# A helical minibinder against the sulfurtransferase TusD

A serine one residue from the C terminus marked the binding site on TusD from Oceanospirillaceae. It lay in a strand flanked by hydrophobic helical surfaces, facing a 73-residue minibinder. All structures and binding effects described here were computational predictions, not measurements.

Target sequence: MSDQSKTFSLFITSSPWSSQAHITALNFAKSIIKQNHKLYRVFFYGDATHVGTGAGVAPQDELDLPKEWQVLAEQNAVDLVICISAGIKRGILDSTEQTRYSAIASTINPGFELSGLGQMVDAIIQSDRVISF

Starting binder: MSEELIEEKEEILEELAELFEEQYQEMKKKTDPNKSGDEAFKIYDEVYDEFEDKFKKLIKKFEKIIEKLREEQ

Predicted starting complex, target first:
């Protein structure tokens, strides 16, 4: 009743290993949900695509950013999209791209999808706000 | 002809990525990236309003290209 619900999508370019901007994006995503808004899509571009790897391990005393995104998305039906061109050259591959490139492993974490920037055009159309980090 | 439209589509997508980067730089100037989402919420919303027309123009260009590509099929 107080505020009308809005739909948001996020465009993230900051590395998950650079904790400032990527962590800010995660906290903003949580705030969207806390305020009863909808989070439609989170698109990871450039070095942010590293968040999609299943081949990395967060030290016990550090935030596990891939896991945080996976949990948030599972609980709230959020699309997590890794830019395919940026992701594959950084070693983030699903089984389709693994086979296509004869790569040694499919490395993508569950809950993330490889796709192109056209998904952000859709996100802009479907969302009231698109915020970059 | 299809090749030229595909190139235009890719150019528009690159412009979109650049526009998102510009938006991020503006948000970074106006907010502390370590702040919680609640406090930053209003600031990010205000910055988005500054960029809204630019996003809308790029989306319209993209939609025109997609429509032309579908007509060639």

Each variant was built on, and compared with, the best design so far.

## The hydrophobic centre

Predicted affinity after replacing F with S at position 20 and F with D at position 41 was far lower. On the binder's first helix, F20 had nestled among target F11, M120, I124, V130 and S132; on its second, F41 had covered a patch around target F28 and I32. Small polar side chains probably left both surfaces uncovered. No reliable complex emerged, and the variant was dropped.

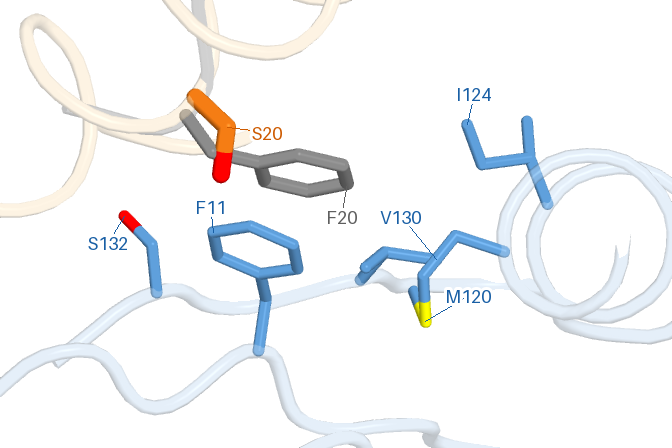
F to S at position 20, overlaid on the earlier pose near target F11, M120 and I124, with the old side chain gray, the new one orange and target residues blue. Throughout, dashed lines are the polar contacts of just the one model drawn; only those that persist from model to model count as bonds in the text.

The variant with L to K at position 16, F to Y at 20 and D to S at 45 showed greatly reduced predicted binding, lacked a dependable pose and was discarded. It put a charge where L16 had met target I124, added a hydroxyl in greasy surroundings and removed a salt bridge to target R129. Any of these could have contributed.

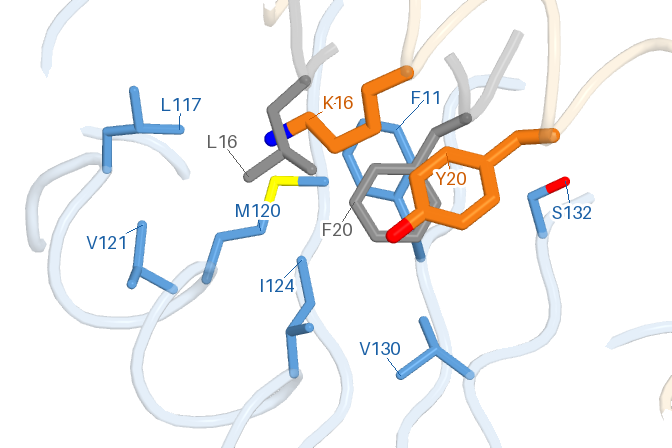
F to Y at position 20 and L to K at 16, near target F11, M120 and I124.

## The edges of the site

G to I at position 37 with E to K at 52 made for a better predicted binder, and both were retained. G37 had only grazed target S31, whereas isoleucine packed against target N27 and F28. Position 52 made no lasting contact either way, so the added packing was the likelier, though untested, cause.

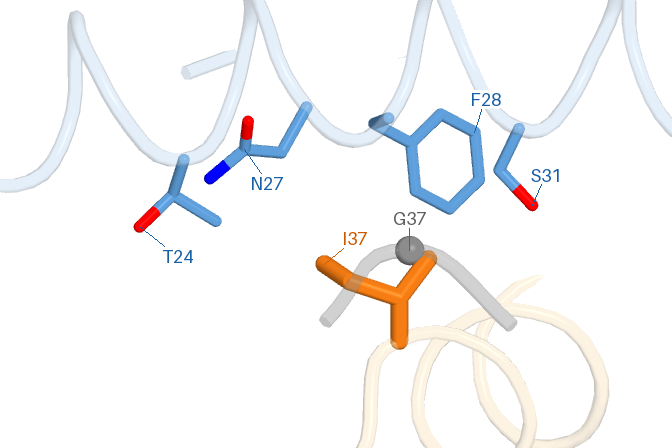
G to I at position 37, beside target N27, F28 and S31.

Y to K at position 24 was predicted to gain affinity and was adopted. Lysine preserved tyrosine's packing on target S132 and F133 and the backbone hydrogen bond to S132. It added hydrogen bonds to target T13 and S14, suggesting that a long, flexible donor suited this polar loop.

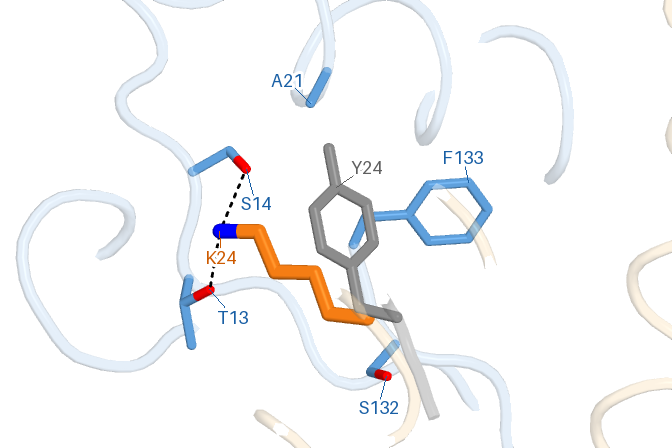
Y to K at position 24, with target T13, S14, S132 and F133.

## The binder's second helix and its neighbours

With M to G at position 27 and Y to R at both 44 and 48, the binder proved far inferior in the model and was set aside. Binder M27 and Y44 had packed on target I131, Y44 also on F28 and F133, and Y48 along D128 to V130. Lost hydrophobic cover and positive charge near target R129 were plausible causes, but no trustworthy pose was obtained.

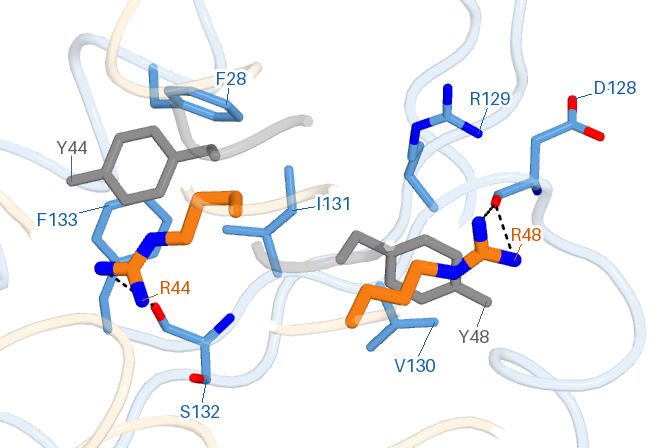
Y to R at positions 44 and 48, near target F28, R129 and I131.

Predicted affinity following Y to F at position 48 and E to D at 63 was essentially unchanged, and neither was kept. Phenylalanine reproduced the packing on target D128 to V130, implying that the hydroxyl was dispensable. Binder position 63 lost only a marginal contact with target I125.

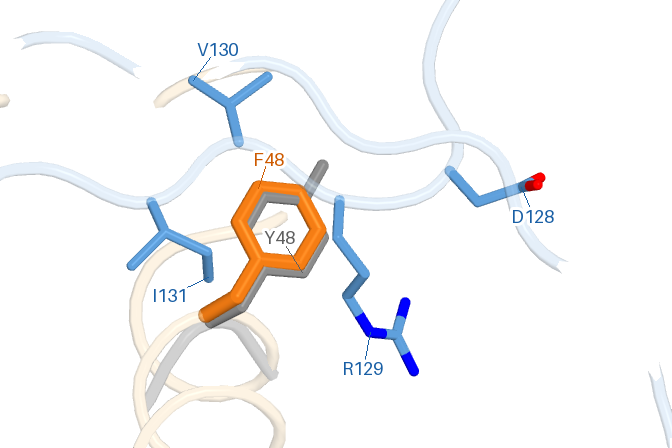
Y to F at position 48, along target D128 to I131.

The variant with K to N at position 24 and F to L at 62 showed reduced predicted binding and was rejected. The shorter asparagine bonded to the backbone of target S132 but lost the T13 and S14 hydrogen bonds and the packing on S132 and F133. Leucine still met target V121, which pointed to position 24 without isolating it.

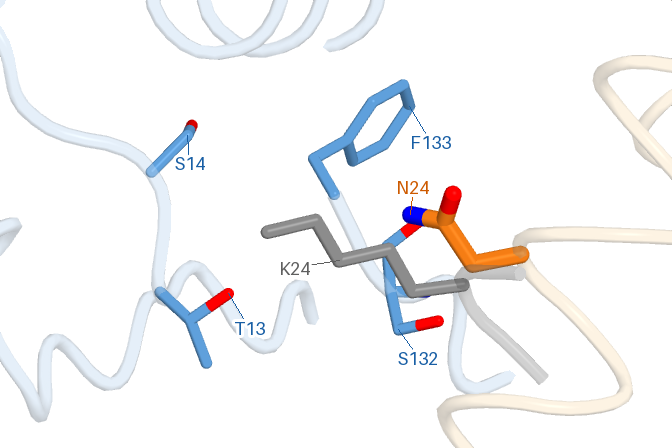
K to N at position 24, with target T13, S14, S132 and F133.

E to I at position 63 made for a similar predicted binder and was not retained. Both side chains merely brushed target I125, apparently too distant for hydrophobicity to help.

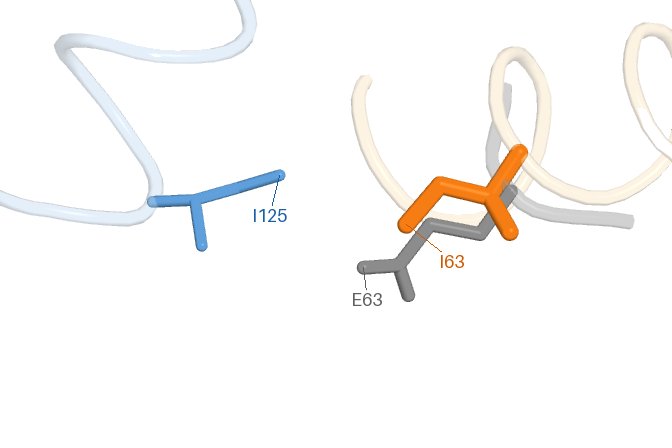
E to I at position 63, near target I125.

## Along the target's last strand

D to T at position 45 with Y to W at 48 was predicted to gain affinity, and both were carried forward. Threonine gave up salt bridges to target K6 and R129 but packed on target F8 and R129. Tryptophan still covered target R129 and V130 and hydrogen-bonded to the D128 backbone, presumably through its ring NH. These gains apparently outweighed the lost charge pairs.

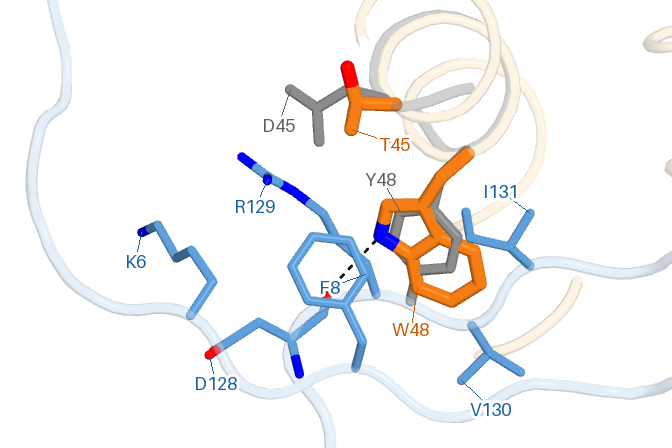
Y to W at position 48 and D to T at 45, near target K6, F8, D128 and R129.

With W to Y at position 48, I to V at 59 and K to Q at 61, the binder proved roughly equivalent in the model, so the previous design stood. Tyrosine lost the bond to target D128 but touched I131, suggesting that the bond was not essential. Valine retained packing on target V121, I124 and I125, and binder position 61 stayed clear of the target.

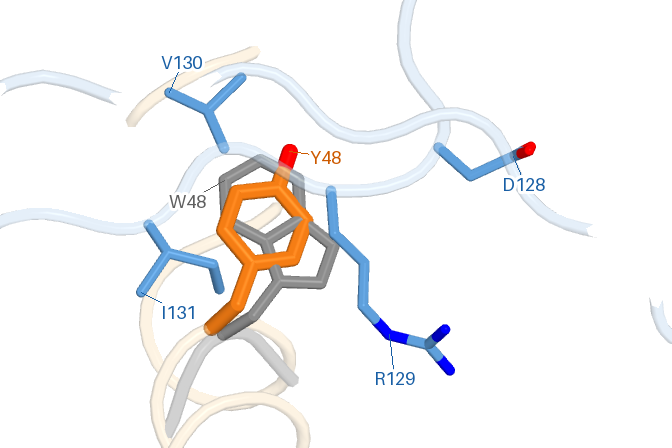
W to Y at position 48, along target D128 to I131.

Predicted affinity following Q to N at position 23 was far lower, and glutamine stayed. It had hydrogen-bonded to the backbone of target V130 and S132. Asparagine, one methylene shorter, still bonded to S132 but missed both backbone partners, and binder F20 and K24 also lost contacts with S132. Reach to the strand's backbone therefore seemed critical.

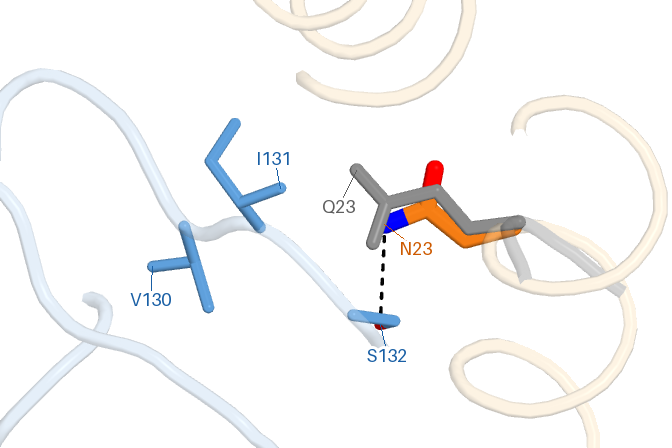
Q to N at position 23, beside target V130, I131 and S132.

The variant with L to W at position 16, F to N at 20 and W to D at 48 showed sharply reduced predicted binding and was abandoned. No credible complex formed. Polar groups had replaced the rings lying against target V130, and tryptophan may have crowded target I124.

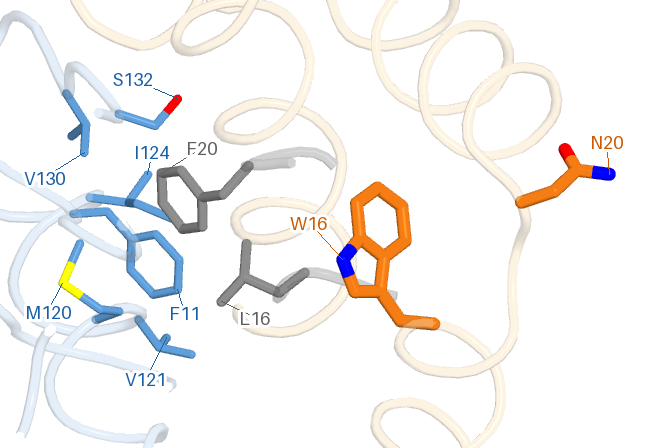
F to N at position 20 and L to W at 16, overlaid on the earlier pose near target M120, I124 and V130.

M to Q at position 27 made for a comparable predicted binder and was not adopted here. Packing on target I131 and S132 gave way to a hydrogen bond with the S132 backbone, while binder Q23 and K24 each lost a backbone bond to that residue. The exchanges appeared to cancel.

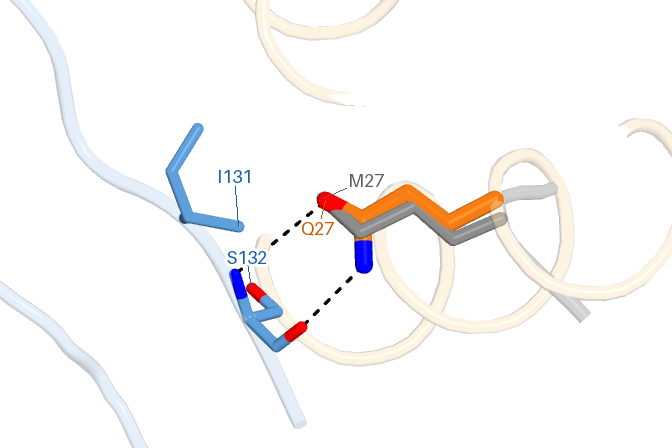
M to Q at position 27, beside target I131 and S132.

L to V at position 13, Y to L at 44 and W to F at 48 were together predicted to lose much affinity, gave no settled pose and were dropped. Phenylalanine had already been tolerated at 48. Suspicion thus fell on the smaller side chains replacing binder L13, against target L117, and Y44, against target F28, I131 and F133.

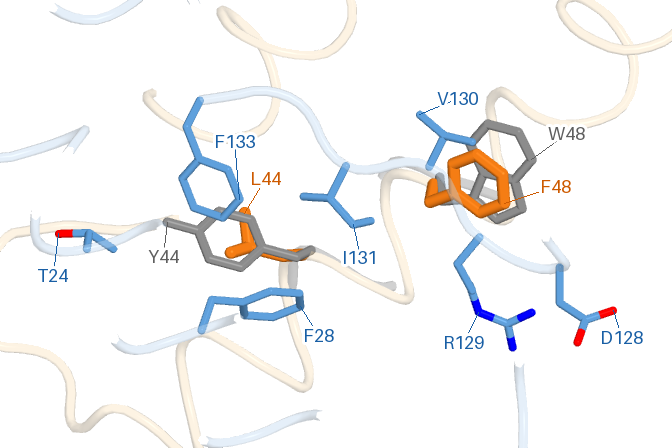
W to F at position 48 and Y to L at 44, near target F28, V130, I131 and F133.

## The target helix from L117 to I125

With L to I at position 16, A to K at 40 and I to V at 59, the binder proved superior in the model, and all were kept. I16 only skimmed target V121 and I124, K40 grazed target T24, and V59 held the same partners as isoleucine. These contacts did not explain the gain.

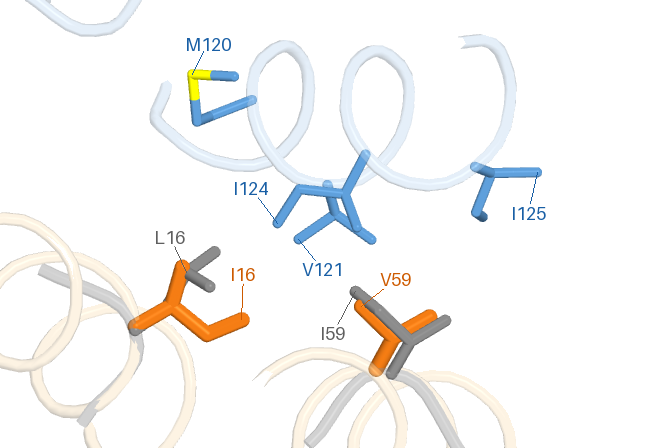
I to V at position 59 and L to I at 16, against target V121, I124 and I125.

Predicted affinity following A to I at position 17, M to Q at 27 and W to Y at 48 was higher, and this became the best design so far. Alanine had touched only target Y45, whereas isoleucine also reached target L117 and M120. Q27 bonded to the target S132 backbone, Y48 lost the bond to target D128, and binder D49 paired with target R129. Since the replacements at 27 and 48 had appeared in neutral variants, added hydrophobic packing at 17 was the likeliest, though not isolated, cause.

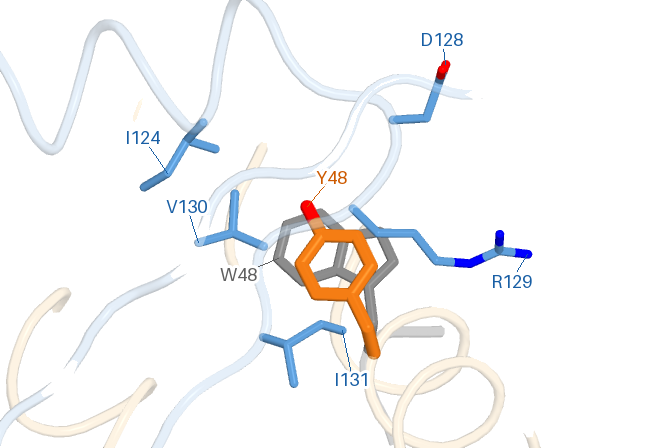
W to Y at position 48, near target D128, R129 and V130.

## The patch around target F28

The variant with E to Q at position 14, E to M at 21 and F to V at 41 showed about the same predicted binding and was not kept. Q14 made no steady contact, and M21 met target T13. Valine held target F28 and I32 but lost F8, S31 and Q35. New contacts from binder I37 and D38 to target S31 may have compensated.

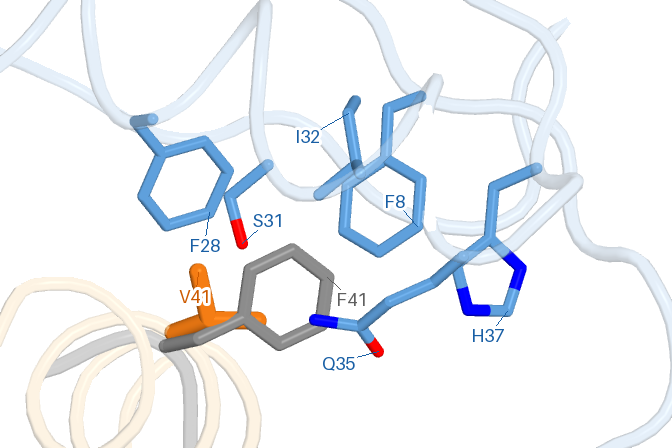
F to V at position 41, among target F8, F28, I32 and Q35.

E to Q at position 15 with F to V at 41 made for a similar predicted binder and was likewise left out. Binder position 15 had no stable target contact, and valine repeated the same exchanges, suggesting that a smaller hydrophobic residue sufficed here.

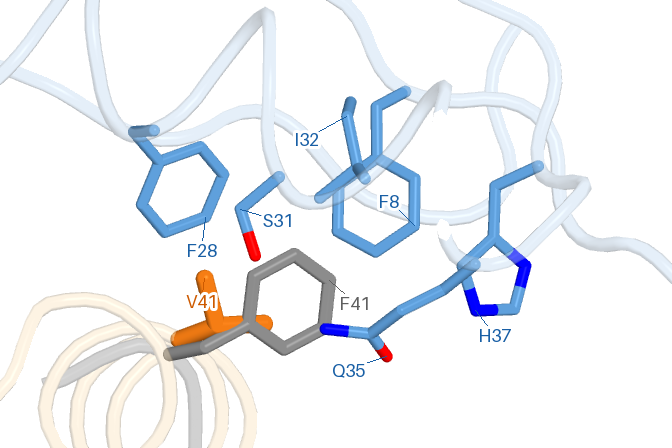
F to V at position 41, near target F28, S31 and I32.

## What the target wants from a binder

The best design overall was the one that introduced I17. It had a confidently modelled interface and was predicted to bind far better than the starting design.

Final binder: MSEELIEEKEEILEEIIELFEEQKQEQKKKTDPNKSIDEKFKIYTEVYDEFKDKFKKLVKKFEKIIEKLREEQ

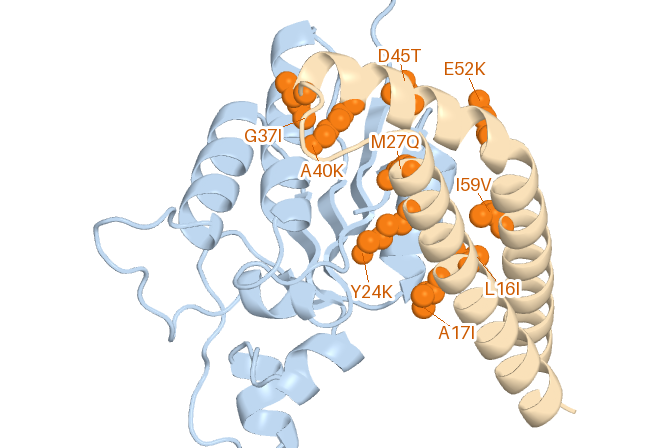
The final complex, with the target pale blue, the binder pale orange and side chains that differ from the start as orange spheres.

The predictions favored a hydrophobic centre, with binder F20 among target F11, M120, I124 and V130, and Y44 over target F28, I131 and F133. Aliphatic residues at binder positions 13, 16, 17 and 59 suited the target's L117 to I125 helix, while I37 and either F or V at 41 covered the F28 patch. Position 48 accepted Y, F or W, and 45 did not need an acid.

Polar contacts appeared to depend on length: binder Q23 reached the backbone of target V130, and K24 reached target T13 and S14. The predictions argued against shortening either. They also disfavored replacing F20 or Y44 and placing a charge at 48, although those changes were tested only in combinations.